# A minibinder against a Bacteroidota ATP-binding protein

## The starting design

The target is an ATP-binding protein from Bacteroidota, possibly a single domain of it: MPNKMSLQFGASTENLPIIRHFVQTHLRPIVADSLKVNQITVAIEELCANSILHANKEDPEKELRLELRLQGHTLHIYLYDPAPPYDLHAYPQEPRLLRADTNRPGGFGIYLIRRLIDRIDIRRRKGGSSVYHLVKELAP

The starting design is an 87-residue helical minibinder: MSVKDLFRRYGDDPRVRRLLDALSDEFLETVAEIVARLERRRGRRISPPELYAVFLLYLVEISEFESLDDFVDYVDEIIDRIERASR

Co-folded model of the target and the binder:
């Protein structure tokens, strides 16, 4: 019945390696496909990095919580963010990574989340905080 | 080429470094092999933006290919397009 794992962390990029380790440690025993572990890890790290850097401005007093739940073959990922939601759907177009932006930094995090995750739901909570709910199917 | 070579050559590029730190050794070993094949074909080192493209294409699109050779052919064509667009 241990199908729920949680990590709480301050809004500092110093915590990204801790978040990565948490994700990998809990996914490896339940996800046989190592490519899928890599895809999910990168998507979660990009989500957390966006929240840390943009929504919470690297304020370590702001606390976030990452939660992983396995329900059958479906992985549910929740990020509880004290900041108001930023709209991941406001980036609808693929970045031009293959042409004009090869020499430019950035811009790929939201694209990766959209390509690697099957469903994204964003909810504003009472008090102004937000929950990002990502869904990934793990079954063949 | 080795995973250590990837870190040595590209570890100073912040976009690439985050991927190097996040991805499994198995994944990075395959990327190192892709890079080695690309460099043999092209007669030069690939640049950090080109490596970043290799990472993204592998993460997103490798499932669509039956062999590594076919994937390398595809990536090689993408790099050609990038070169033409920057001239």
């Amino acid at each position: 019945m241990p199908n729920k794992m949680s990590l709480q962390f301050g809004a500092s990029t110093e915590n990204l390696p801790i978040i990565r380790h948490f994700v990998q440690t809990h996914l490896r025993p339940i996800v046989a496909d190592s490519l899928k572990v890599n895809q999910i890890t990168v998507a979660i790290e990009e989500l957390c990095a966006n929240s840390i850097l943009h929504a919470n401005k690297e304020d370590p007093e702001k606390e976030l919580r990452l939660e992983l739940r396995l329900q059958g073959h479906t992985l549910h990922i929740y990020l509880y963010d004290p900041a108001p939601p930023y709209d991941l759907h406001a980036y609808p177009q693929e970045p031009r990574l293959l042409r004009a932006d090869t020499n430019r930094p950035g811009g790929f995090g939201i694209y990766l989340i959209r390509r690697l995750i099957d469903r994204i739901d964003i909810r504003r909570r009472k008090g102004g905080s937000s929950v990002y709910h990502l869904v990934k199917e793990l079954a063949p | 080429m080795s995973v250590k070579d990837l870190f040595r050559r590209y570890g100073d590029d912040p976009r690439v470094r985050r991927l190097l730190d996040a991805l499994s050794d198995e994944f990075l070993e395959t990327v190192a092999e892709i890079v080695a094949r690309l460099e043999r074909r092209r007669g030069r080192r690939i640049s950090p933006p080109e490596l970043y493209a290799v990472f993204l294409l592998y993460l997103v699109e490798i499932s669509e290919f039956e062999s590594l050779d076919d994937f390398v052919d595809y990536v090689d064509e993408i790099i050609d397009r990038i070169e033409r667009a920057s001239r």

Nothing here has been made or tested; all structures and binding effects are predictions.

The binder's L19 (helix 2), L23 (the following loop), F27 (helix 3) and L59 (helix 4) gather around the target helix carrying L35, N38, Q39 and V42. The binder's S24 hydrogen-bonds to target N38, and its R18 forms a salt bridge with target E46. Helix 4 also lays Y52, L56 and V60 across the target's F108, L112, R115 and L116, while I78 in helix 5 reaches target L98.

Each candidate is built on the incumbent, the best design so far, and compared with it. Swaps are always in the binder.

## Helix 4 and the loop facing target N38

The first candidate swaps P to N at position 49 and L to N at position 59, and in the model it looks like a far worse binder. P49 only grazes target T102, but L59 nestles among target N38, Q39 and V42. The variant cannot be placed reliably. A polar amide against V42 is a plausible cost, though the swaps are not separated.

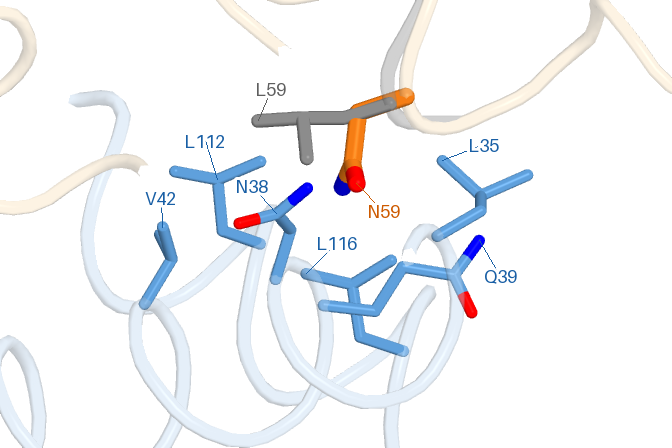
L to N at position 59, laid onto the earlier pose near target N38, Q39 and V42, with the old side chain gray, the new one orange and target residues blue. Each close-up shows one of several predicted models, with close polar atoms joined by dashes; the text follows the consensus of the predictions, so the two can differ.

With L to A at position 23 and L to Y at position 59, binding is predicted to weaken. Both leucines rest against target N38 and V42, and without them the pose is uncertain. Alanine may leave a gap, or tyrosine may be too bulky.

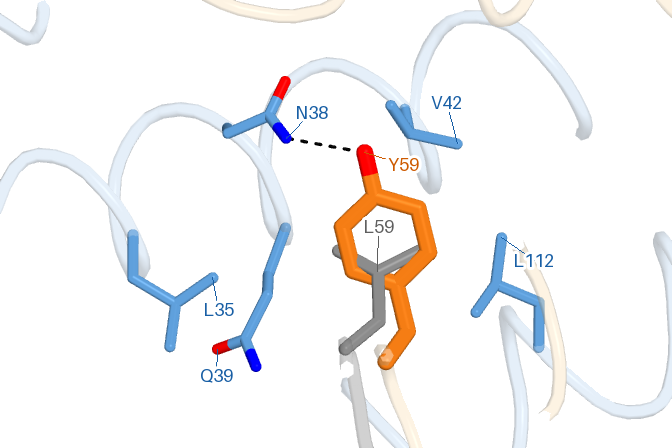
L to Y at position 59, with target L35, N38, Q39 and V42.

Swapping L to T at position 56 and I to M at position 78 gives a candidate that is expected to bind about equally. T56 keeps target L112 and trades F108 for L97 and Y111, while M78 lets go of target L98. Neither original side chain appears essential, and the starting design remains the incumbent.

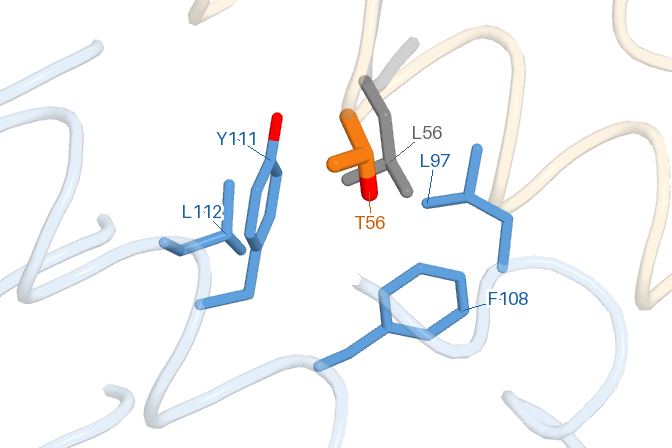
L to T at position 56, with target L97, F108, Y111 and L112.

A to Y at position 22, with S to R at position 24, seems to diminish predicted affinity. A22 sits against target R20, with its backbone hydrogen-bonded to target Q24, and S24 bonds to target N38. No dependable pose emerges, perhaps because such close approaches leave little room for large side chains.

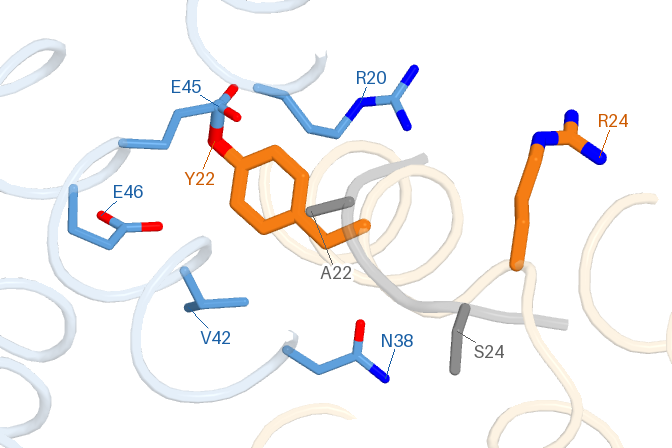
A to Y at position 22 and S to R at position 24, with target R20, N38, V42 and E45.

## Around target R96 and R115

The computed outcome of R to G at position 15 and L to E at position 56 is a more stable complex. G15 gives up the arginine's hydrogen bond to the backbone of target R104. E56 leaves target F108, keeps L112 and forms salt bridges with R96 and R115. The pose shifts: R18 gains target A49, and A22 moves from target R20 to E45. An acid between arginines is an attractive explanation, although the glycine may contribute. This candidate becomes the incumbent.

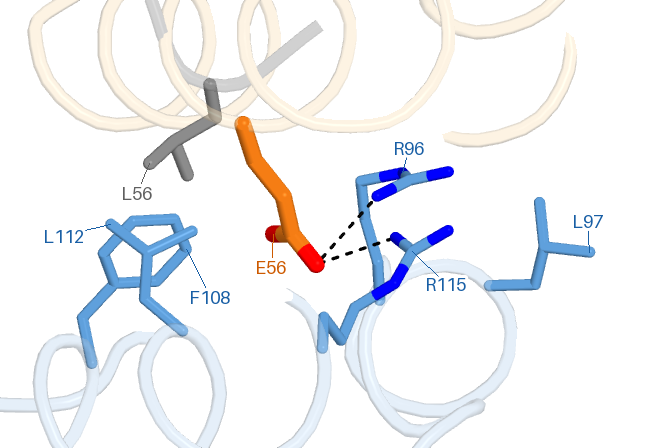
L to E at position 56, with target R96, F108, L112 and R115.

The candidate with L to Q at position 57 and E to L at position 61 looks, as modelled, like a worse binder. Position 57 goes from no lasting contact to brushing target P95. E61 has a salt bridge with target R115 that leucine cannot make. That loss likely outweighs a new contact between R81 and target L98.

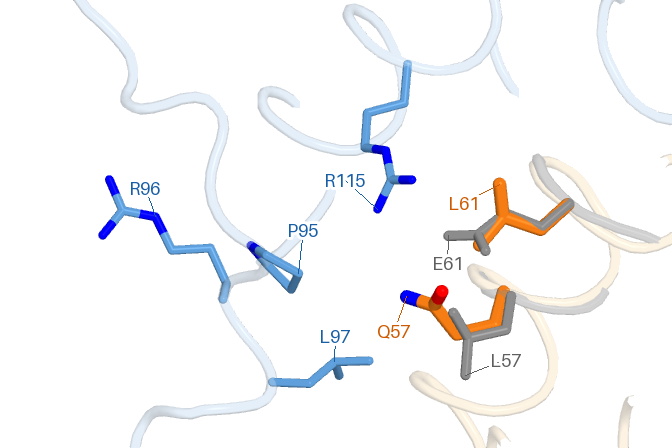
L to Q at position 57 and E to L at position 61, with target P95, R96, L97 and R115.

## Helix 2 over target V42 and F108

If L to K at position 19 and R to L at position 81 are introduced, binding is expected to weaken sharply. R81, in helix 5, has no persistent contact in the incumbent, whereas L19 covers target V42. The variant has no trustworthy pose, and a charge on that hydrophobic patch is the likelier cause.

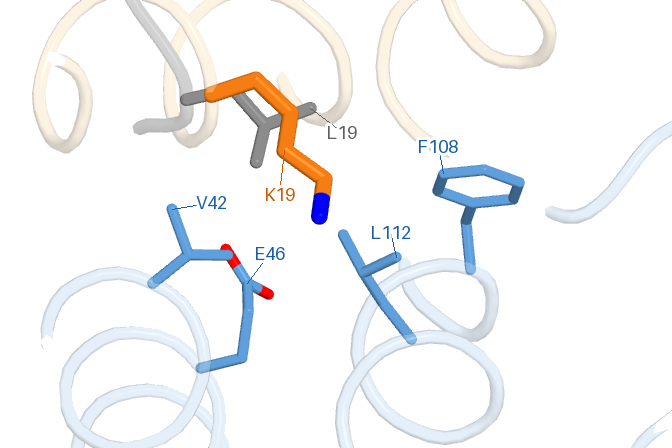
L to K at position 19, laid onto the earlier pose near target V42, E46 and F108.

With L to A at position 19 and L to V at position 23, the candidate is predicted to bind better. Both residues leave target V42: A19 meets target F108, and V23 keeps N38. The binder shifts, with D21 forming a salt bridge to target R20 and R18 reaching target L16 while losing its bridge to E46. Smaller nonpolar side chains may let helix 2 settle more comfortably. Both swaps carry forward.

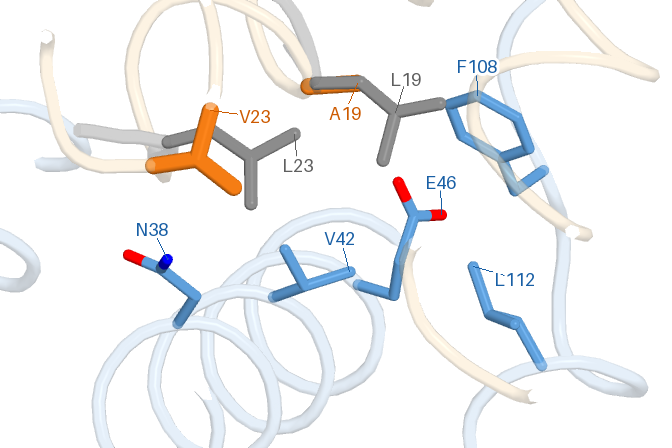
L to A at position 19 and L to V at position 23, with target N38, V42 and F108.

R to K at position 18, with Y to F at position 58, seems to cut predicted affinity severely. R18 lies along target L16, E45 and A49, while Y58 has no regular partner on the target. The model cannot settle on a pose. Lysine keeps the charge, so arginine's reach and flat guanidinium may matter, or the tyrosine hydroxyl may support the binder's own fold.

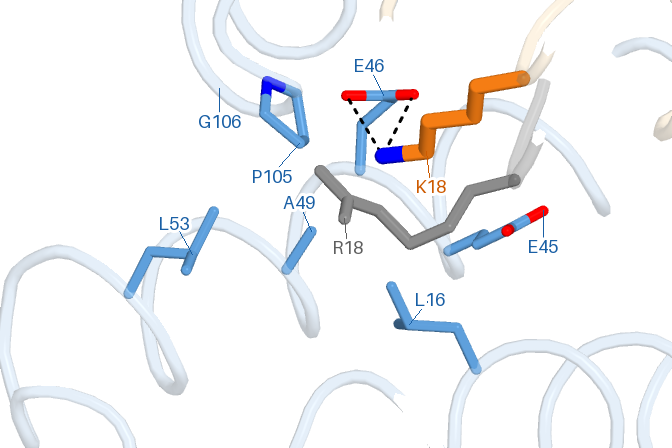
R to K at position 18, with target L16, E45, E46 and A49.

For A to V at position 19 and A to R at position 85, the predicted outcome is a stabilized complex. V19 keeps target F108 and regains V42. R85, in helix 5, hydrogen-bonds to the backbone of target L98, where alanine had no lasting contact. R18 recovers its bridge to target E46 and Y52 gains target R96, though some packing is lost, including F27 against target L35. Either swap could drive the gain, and this is the new incumbent.

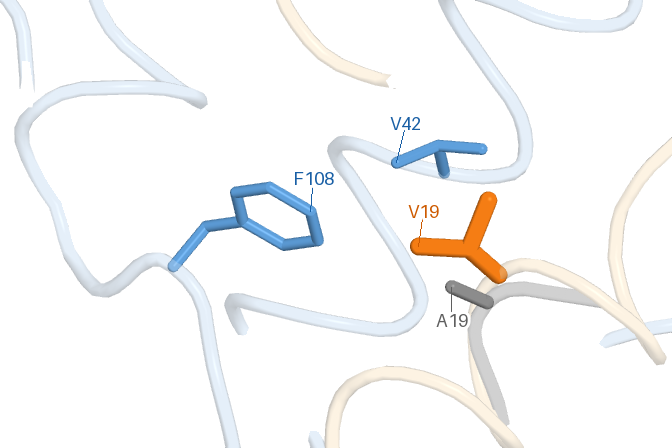
A to V at position 19, with target V42 and F108.

## Helix 4 and its neighbors

Swapping V to L at position 23 and V to L at position 60 yields what looks like a far worse binder in the model. L23 meets target N38, just as valine does. L60 spreads from target R115 onto L112 and L116, but the salt bridge between E61 and target R115 disappears.

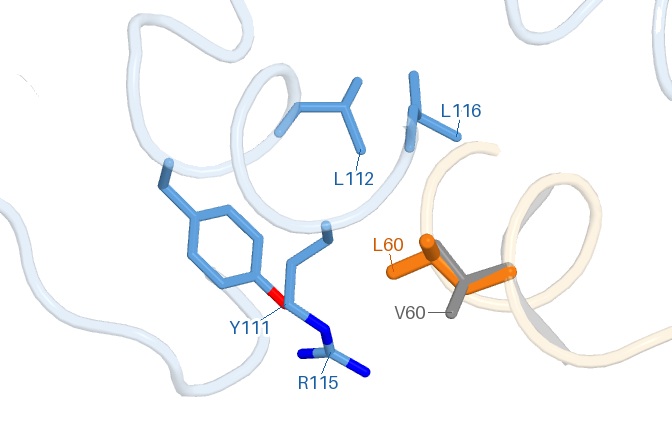
V to L at position 60, with target Y111, L112, R115 and L116.

When T to V at position 30 accompanies V to L at position 60, binding is predicted to weaken. Position 30, in helix 3, stays clear of the target. L60 again reaches target L112 and L116, and E61 again loses its bridge; Y52 also loses its hydrogen bond to the backbone of target G106. The repetition suggests that leucine disturbs the pairing with target R115, at a cost its extra packing does not repay.

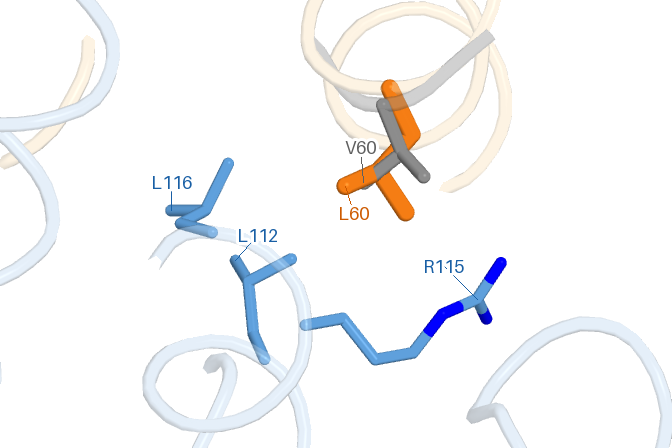
V to L at position 60, with target L112, R115 and L116.

The candidate with A to G at position 22 and Y to L at position 58 is expected to bind much worse. G22 keeps the backbone bond to target Q24 but lacks the methyl group that meets T41 and V42. Position 58 only skims target L35 either way, yet I62 loses its contact there. Glycine may also loosen helix 2, and Y58 may have a structural role.

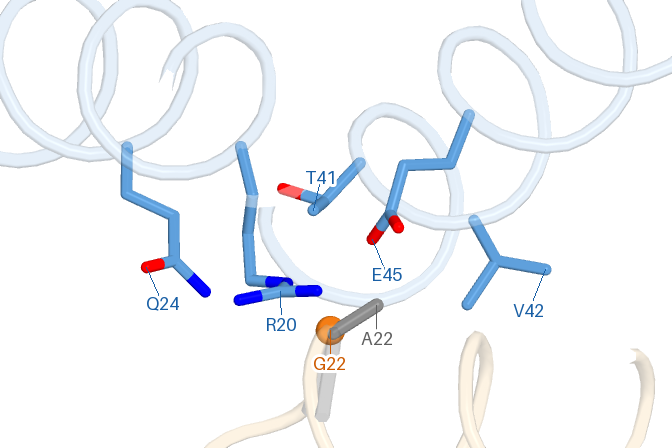
A to G at position 22, with target Q24, T41 and V42.

L to D at position 57, with E to W at position 61, seems to reduce modelled affinity greatly. D57 abandons leucine's contact with target L97 and bridges to target R115, which W61 now only brushes. Moving the acid apparently cannot make up for losing both E61 and that hydrophobic contact.

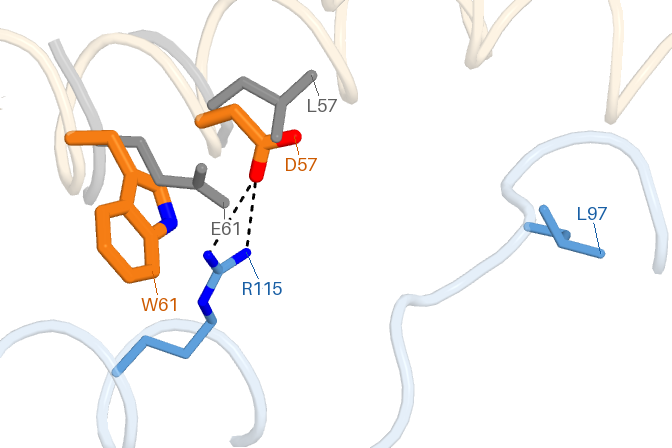
L to D at position 57 and E to W at position 61, with target L97 and R115.

## Helices 2, 3 and 5

The computed outcome of F to T at position 27 and R to Q at position 85 is a less stable complex. T27 hydrogen-bonds to target N38 in place of the ring's packing, and Q85 no longer holds the backbone of target L98. V19 and F55 both lose target F108, and Y52 loses its bond to target G106, suggesting that the disturbance spreads.

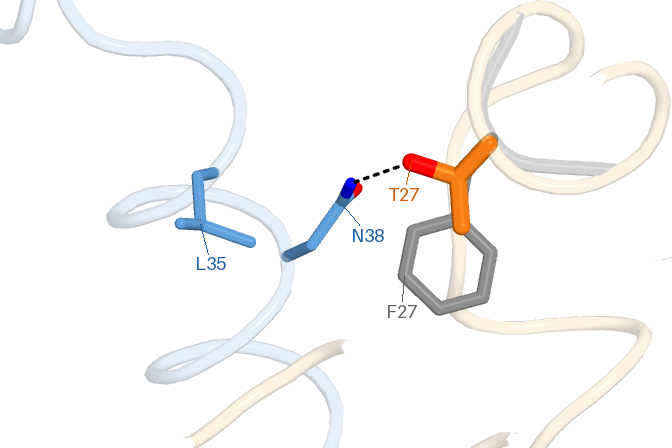
F to T at position 27, with target L35 and N38.

With V to I at position 19 and V to I at position 23, the candidate looks like a worse binder in the prediction. I19 keeps target F108 but loses V42, while I23 moves from target N38 to V42. F55 loses target F108, L59 loses target Q39, and Y52 loses its bond to target G106. The added bulk may nudge helix 4 out of place.

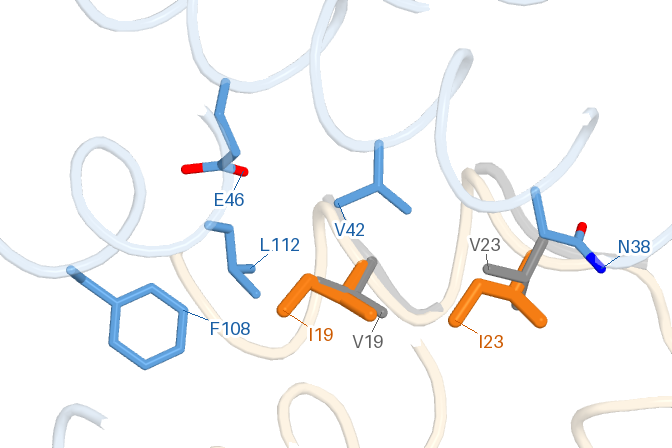
V to I at positions 19 and 23, with target N38, V42 and F108.

If G to R at position 15 and A to L at position 22 are introduced, binding is expected to weaken. R15, like the glycine, only skirts the target. L22 gains target R20 and E45 but loses T41. Its neighbors lose packing: R18 with target A49, V19 with V42, and D21 with R20. Leucine may wedge helix 2 outward, despite a new bridge from R18 to target E45.

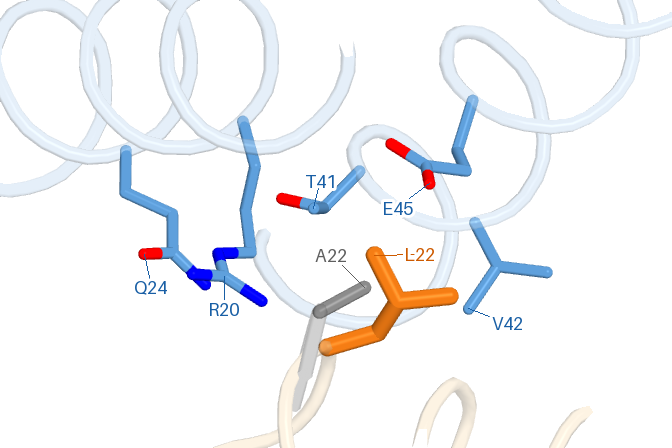
A to L at position 22, with target R20, T41, V42 and E45.

## The final complex

The best design overall is the surviving incumbent: MSVKDLFRRYGDDPGVRRVLDAVSDEFLETVAEIVARLERRRGRRISPPELYAVFELYLVEISEFESLDDFVDYVDEIIDRIERRSR

It differs from the start by R to G at position 15, L to V at positions 19 and 23, L to E at position 56, and A to R at position 85. It is predicted to bind far better than the starting design, with a confidently modelled interface.

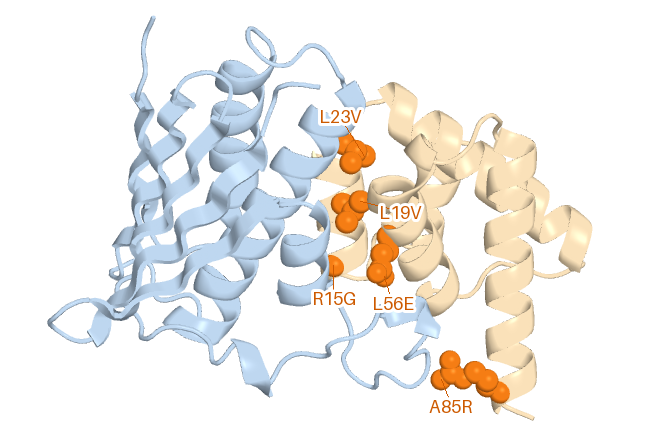
The final complex, with the target pale blue, the binder pale orange and the side chains that differ from the start as orange spheres.

## What the target wants

Because the swaps come in pairs, preferences at single positions are inferences. Along the target's N38, V42 and F108, the predictions favor compact nonpolar side chains on the binder: valine at 19 and 23, alanine at 22, and leucine at 59. S24 and F27 hold target N38, while Y52 and F55 cover target F108.

Around that core, they favor complementary charge and hydrogen bonding: arginine at 18 for target E46, glutamate at 61 for target R115, and arginine at 85 for the backbone of target L98. Glutamate at 56 arrives with salt bridges to the target's arginines, though it is not a steady contact in the final model. The binder's A53, L57, I78 and I82 supply a hydrophobic seat for target L97.

The predictions disfavor a charge at 19, asparagine or tyrosine at 59, anything bulkier than valine at 19, 23 or 60, glycine or a large side chain at 22, and replacing R18, Y58 or E61. Added packing tends not to pay when it displaces the contacts around it.